# Minibinder design against a Pseudomonadaceae glutathione S-transferase

Target sequence: MTSAYQLYFSPGACSRVSIAALEWVGADYALCPVLLADNQQRQPAYKALNPKEQVPLLVTPEGTLTETVAIALYLHQVYPQAVLLPAASPYDTAIATSWLVWCSSMLHPLIFRARRAGRVHPEAAAHEGIQQVAIEGLTTQFQLAERALSDGRQWLCGSSCSLADLYLLWCFQRAAQSGCEIGNWQALGAWQARAESQPAWARMLQREAQAMSVIEKGASA

Starting binder sequence: QEPPLDKDVRKAYKKYFKRYFEEHPNPDDDEARELFEKLFGDDDDDDDDSDMTLADLNKLINFVF

Every structure and binding outcome described here comes from prediction, and nothing has been measured.

## Y16V/N58Y

Y16V/N58Y is predicted to bind far worse than the starting design. Binder Tyr16, in helix 1, originally rests against target Leu35, Asp38 and Met212, while Asn58, in helix 3, hydrogen-bonds to target Arg16. The mutant cannot be placed reliably on the target. Lost bulk at 16 or crowding at 58 could each be responsible.

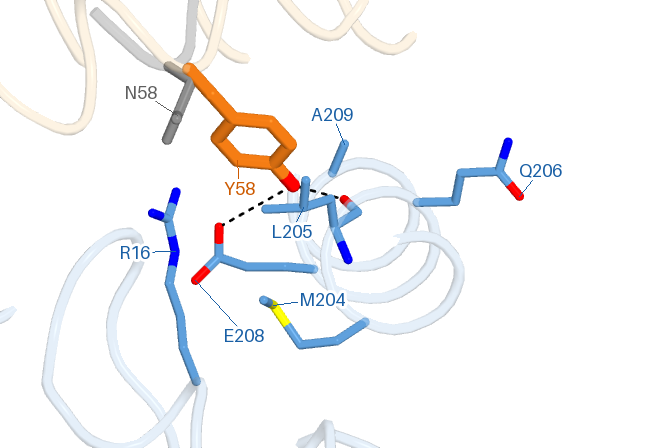
N58Y near target Arg16, Leu205 and Ala209, with the old side chain gray, the new one orange and target residues blue. In every panel, a dashed line is a polar contact in that particular model; the discussion ignores those that don't recur across predictions.

## F63Y

With F63Y, predicted binding is essentially unchanged. Phe63, in binder helix 3, only grazes target Arg115 and Gln177. Tyrosine sits more firmly against Gln177, but binder Tyr16 loses contact with target Asp38. The starting design remains the current lead.

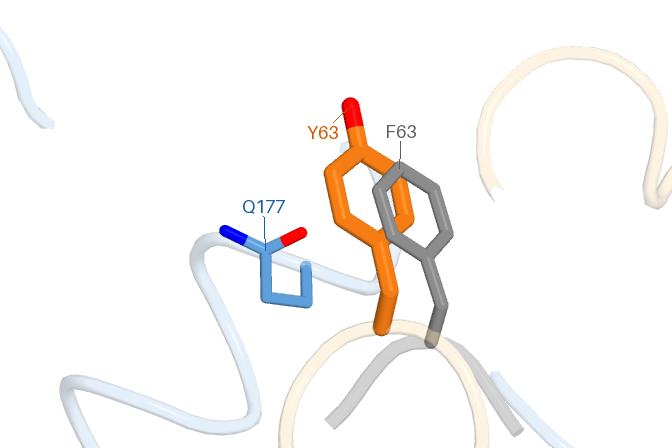
F63Y beside target Gln177.

## A12G/L54M

A12G/L54M scores below the current lead. Binder Ala12, in helix 1, touches target Met212 and Glu216, whereas glycine merely brushes Glu216. In helix 3, Leu54 contacts target Leu205 and Gln206, and methionine keeps only Leu205. Both replacements thin the packing, which may outweigh a new hydrogen bond from binder Tyr16 to target Asp38.

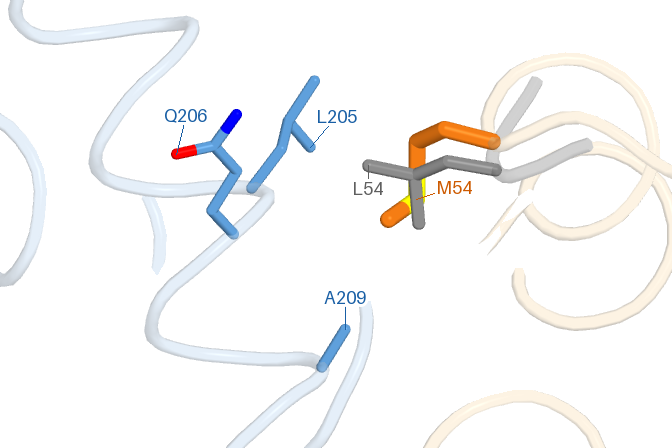
L54M with target Leu205, Gln206 and Ala209.

## Y13R/F63H

Y13R/F63H is predicted to be severely damaging. Binder Tyr13, in helix 1, lies against target Pro11 and Met212, while Phe63 is peripheral. No dependable complex emerges for the mutant. Putting a charge against that nonpolar pair is a plausible cause, although the histidine's effect cannot be separated.

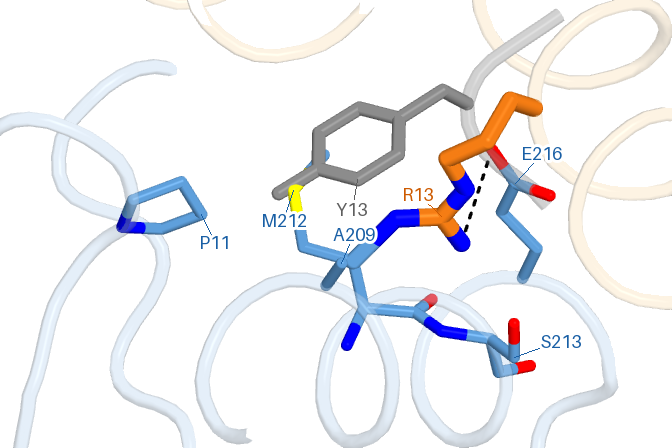
Y13R among target Pro11, Ala209, Met212 and Glu216.

## Y16F

Y16F is predicted to bind worse than the current lead. The binder's ring keeps target Leu35 and gains Ala37, but loses Asp38 and Met212. Only the hydroxyl is removed, so that group probably helps seat the ring by the target loop.

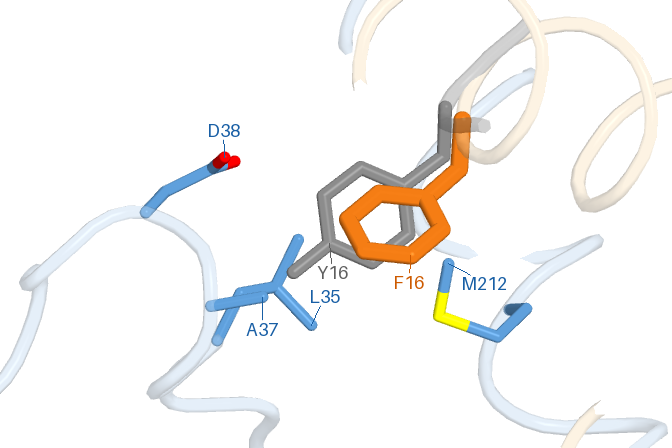
Y16F with target Leu35, Ala37, Asp38 and Met212.

## K15R/E23K

Predicted binding is improved by K15R/E23K, which becomes the current lead. Both positions lie in binder helix 1. Arg15 keeps the salt bridge that lysine makes with target Glu216. Glu23 places a negative charge near target Asp38, whereas Lys23 forms a salt bridge with it and hydrogen-bonds to the Ala37 backbone. Turning repulsion into attraction is the likeliest explanation, though neither replacement is tested alone.

The pose also shifts. Binder Asp8 trades its salt bridge with target Lys217 for contact with Ser213 and Glu216, and binder Ile61 and Phe65 lose target Pro11 and Ala37, respectively.

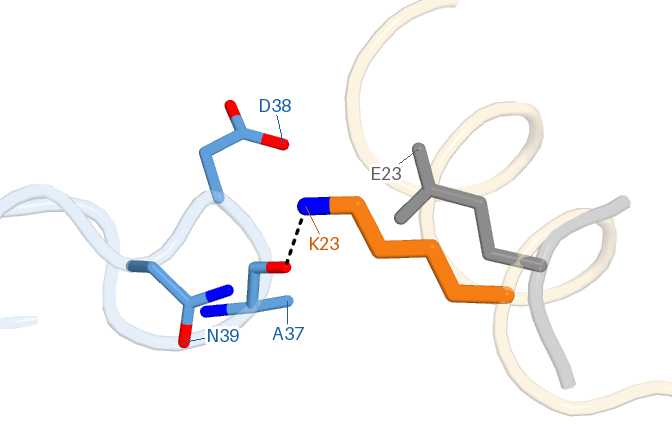
E23K near target Ala37, Asp38 and Asn39, with the old binder laid onto the new pose.

## L54M

On the new lead, L54M alone is predicted to be strongly deleterious. Methionine again keeps target Leu205 and loses Gln206. Helix 1 shifts too: binder Asp8 and Val9 leave target Ser213, which Ala12 now touches. Branched leucine may hold the binder in place better than flexible methionine, and this replacement may also explain the earlier loss with A12G/L54M.

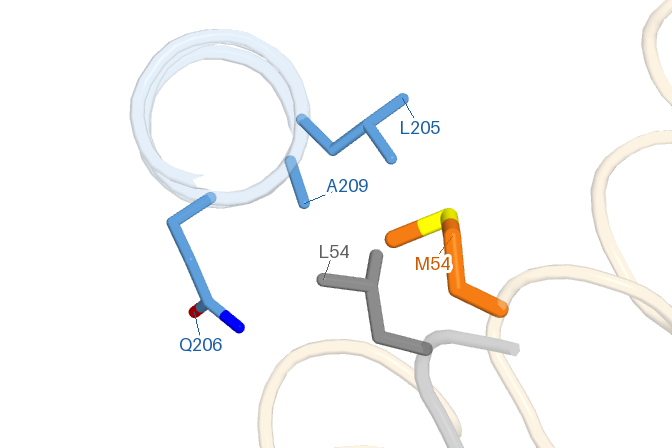
L54M against target Leu205, Gln206 and Ala209.

## F63R

F63R scores above the current lead and takes its place, carrying K15R/E23K forward. Binder Phe63 simply leans on target Gln177, whereas arginine hydrogen-bonds to it. A long polar side chain plausibly suits this amide better than a nonpolar ring. The gain comes despite binder Tyr20 leaving target Ala37 and binder Val64 losing a backbone hydrogen bond to target Arg116.

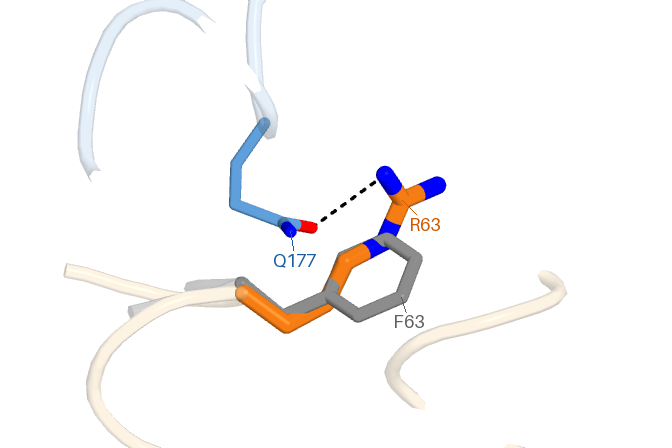
F63R beside target Gln177.

## N62Q

N62Q is predicted to be neutral and is not kept. In the current lead, Asn62 in binder helix 3 hydrogen-bonds to target Arg16, while the longer glutamine bonds to Gln173 instead. Binder Ile61 regains target Pro11, and binder Phe65 adds a backbone hydrogen bond to target Arg115. The exchange of polar partners appears roughly even.

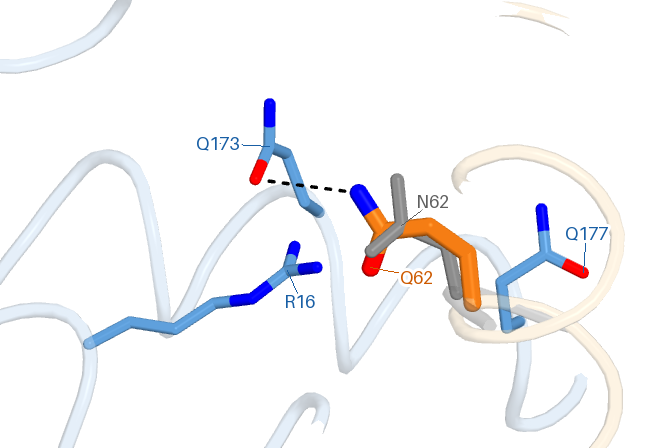
N62Q with target Arg16, Gln173 and Gln177.

## R15Q

R15Q leaves predicted binding about the same, and the current lead stands. Binder Arg15 lies along target Glu216 and forms a salt bridge with it, whereas glutamine finds no lasting partner. The bridge thus seems dispensable, which supports E23K as the main source of the K15R/E23K gain.

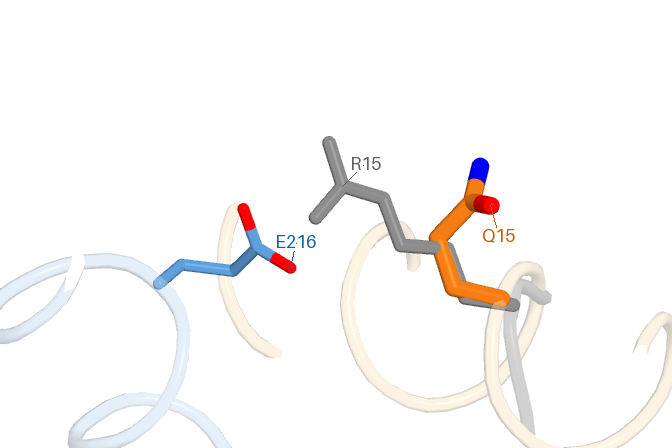
R15Q near target Glu216.

## F65Y

Predicted binding is sharply reduced by F65Y. Phe65, the binder's last residue, follows helix 3, contacts target Pro11 and makes a backbone hydrogen bond to target Arg174. With tyrosine, the binder has no trustworthy placement. The added hydroxyl may lack room or a partner, but there are no contacts to confirm this.

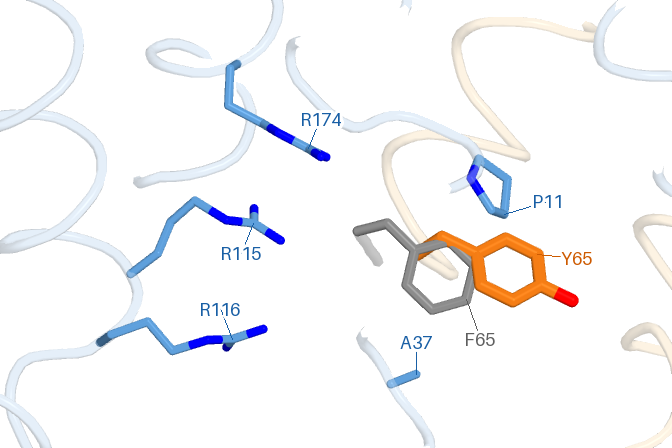
F65Y among target Pro11, Ala37, Arg115, Arg116 and Arg174.

## N58D/N62Q

N58D/N62Q scores far below the current lead. Both binder asparagines hydrogen-bond to target Arg16. In the mutant, Asp58 forms a salt bridge with Arg16, Gln62 makes a backbone hydrogen bond to target Arg174, and binder Asp8 loses target Ser213 and Glu216. Since N62Q alone is neutral, the loss points to N58D or the combination. The new salt bridge may not repay the cost of removing water from a charged group.

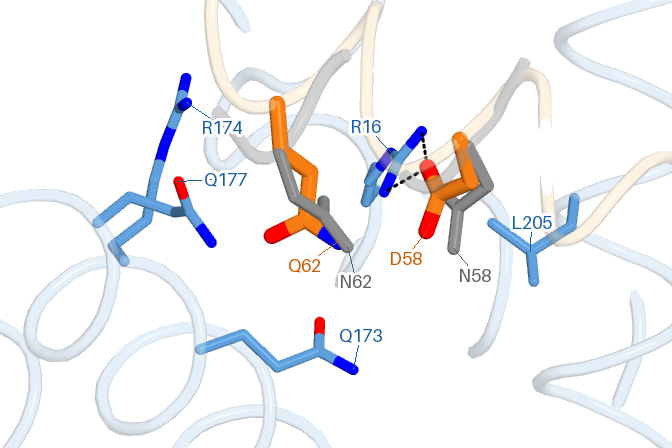
N58D/N62Q with target Arg16, Gln173, Arg174 and Gln177.

## D8E/R19P

D8E/R19P, both in helix 1, is predicted to bind much worse. Binder Asp8 contacts target Ser213 and Glu216, but glutamate only skims Ser213. Proline gives up the salt bridge from binder Arg19 to target Asp38 and probably distorts the helix. Consistent with that, binder Lys23 loses its bond to the target's Ala37 backbone, although D8E may share the blame.

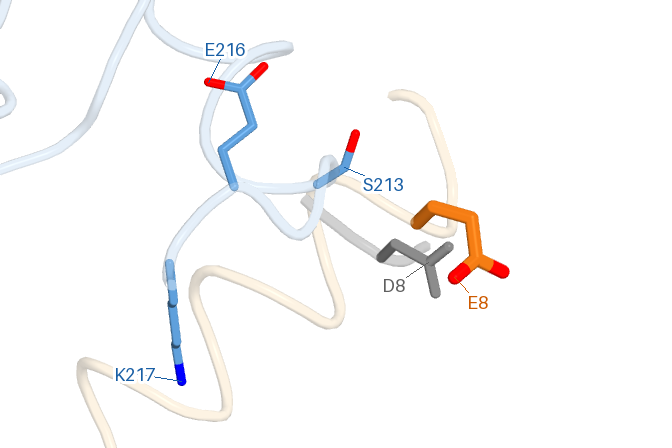
D8E near target Ser213, Glu216 and Lys217.

## F65L

F65L is predicted to be tolerated, with no clear gain, and is not carried forward. Binder Leu65 loses the ring's contact with target Pro11, keeps the backbone hydrogen bond to target Arg174 and adds one to Arg116. Taken with F65Y, this suggests that the site accepts a smaller nonpolar group more readily than a longer, polar-tipped one.

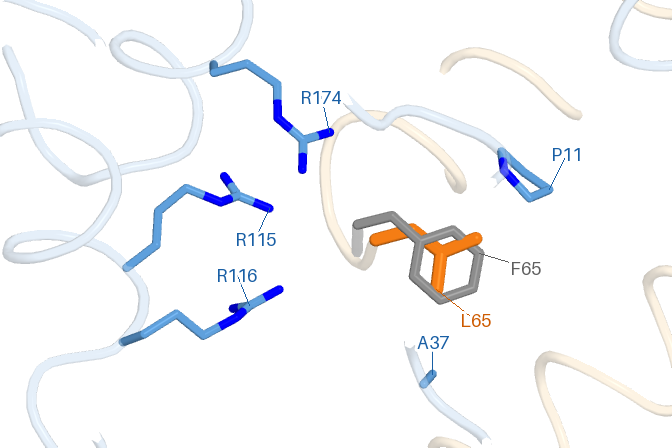
F65L with target Pro11, Ala37, Arg115, Arg116 and Arg174.

## Y16F/K23R

Y16F/K23R is predicted to bind worse than the current lead. By now, binder Tyr16 nestles against target Pro11, Leu35, Ala37 and Asp38 and hydrogen-bonds to the backbone of Leu36 and Ala37. Phenylalanine touches Leu35, Ala37 and Met212 but makes neither bond. Binder Arg23 keeps the Asp38 salt bridge and loses lysine's bond to the Ala37 backbone. The earlier Y16F result implicates the missing hydroxyl, though K23R may contribute.

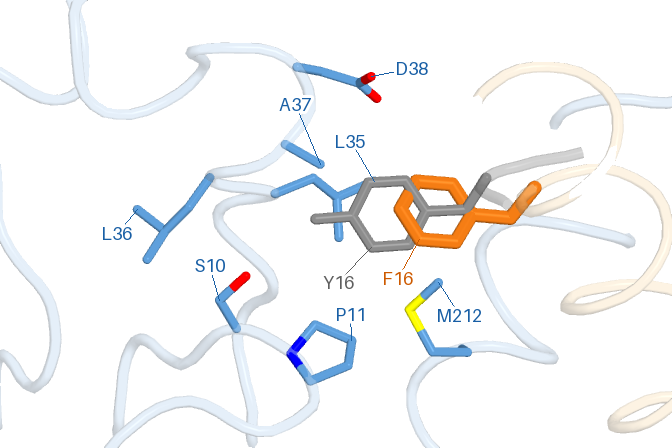
Y16F with target Pro11, Leu35, Leu36, Ala37, Asp38 and Met212.

## N62Q/R63M

With N62Q/R63M, predicted binding is effectively unchanged, so the current lead stays. Binder Gln62 again switches from target Arg16 to Gln173. Met63 loses arginine's hydrogen bond and hardly reaches target Gln177, while binder Ala12 gains a backbone hydrogen bond to target Glu216. The Gln177 bond therefore seems inessential here, and it may not fully explain the F63R gain.

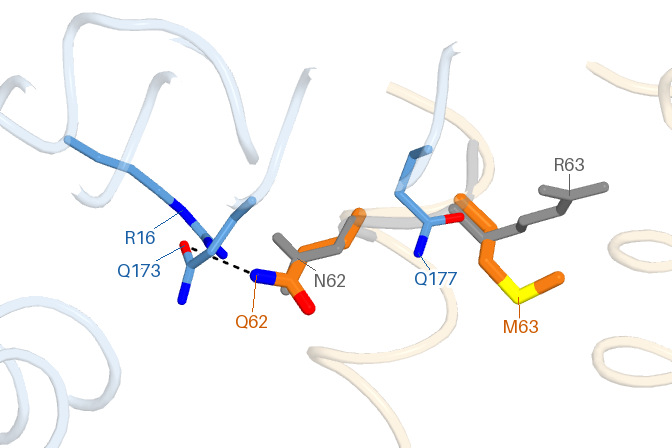
N62Q/R63M with target Arg16, Gln173 and Gln177.

## Final design

The best design overall is K15R/E23K/F63R. It is predicted to bind far better than the starting design, with a confidently modelled interface.

Final binder sequence: QEPPLDKDVRKAYKRYFKRYFEKHPNPDDDEARELFEKLFGDDDDDDDDSDMTLADLNKLINRVF

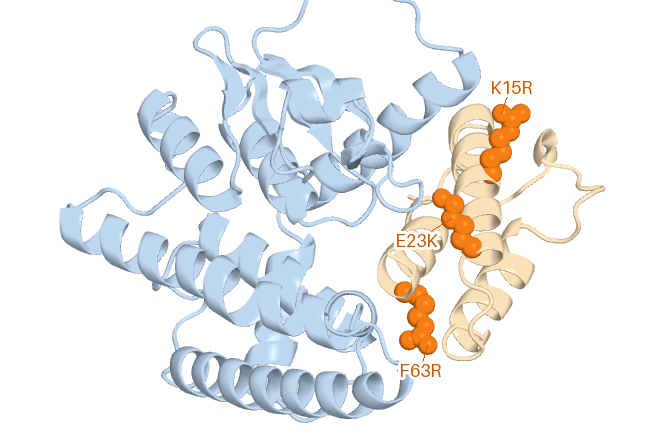
The final complex, with the target pale blue, the binder pale orange and the K15R/E23K/F63R side chains as orange spheres.

## What the target wants from a binder

Along binder helix 1, the predictions favor tyrosine at 16, with its hydroxyl available to the target's Leu36 and Ala37 backbone, and positive side chains at 19 and 23 facing target Asp38. Ala12 and Tyr13 cover target Met212, with Tyr13 also reaching Pro11, though both are varied only alongside other replacements.

In helix 3, they favor leucine at 54 against target Leu205 and Gln206, neutral asparagine at 58 by target Arg16, and arginine over phenylalanine at 63. The terminal position 65 suits nonpolar phenylalanine or leucine. Positions 15 and 62 both accept glutamine.

The predictions argue against phenylalanine at 16, methionine at 54 and tyrosine at 65. On evidence from paired replacements, they also disfavor an acid at 23 or 58, arginine at 13 and proline within helix 1.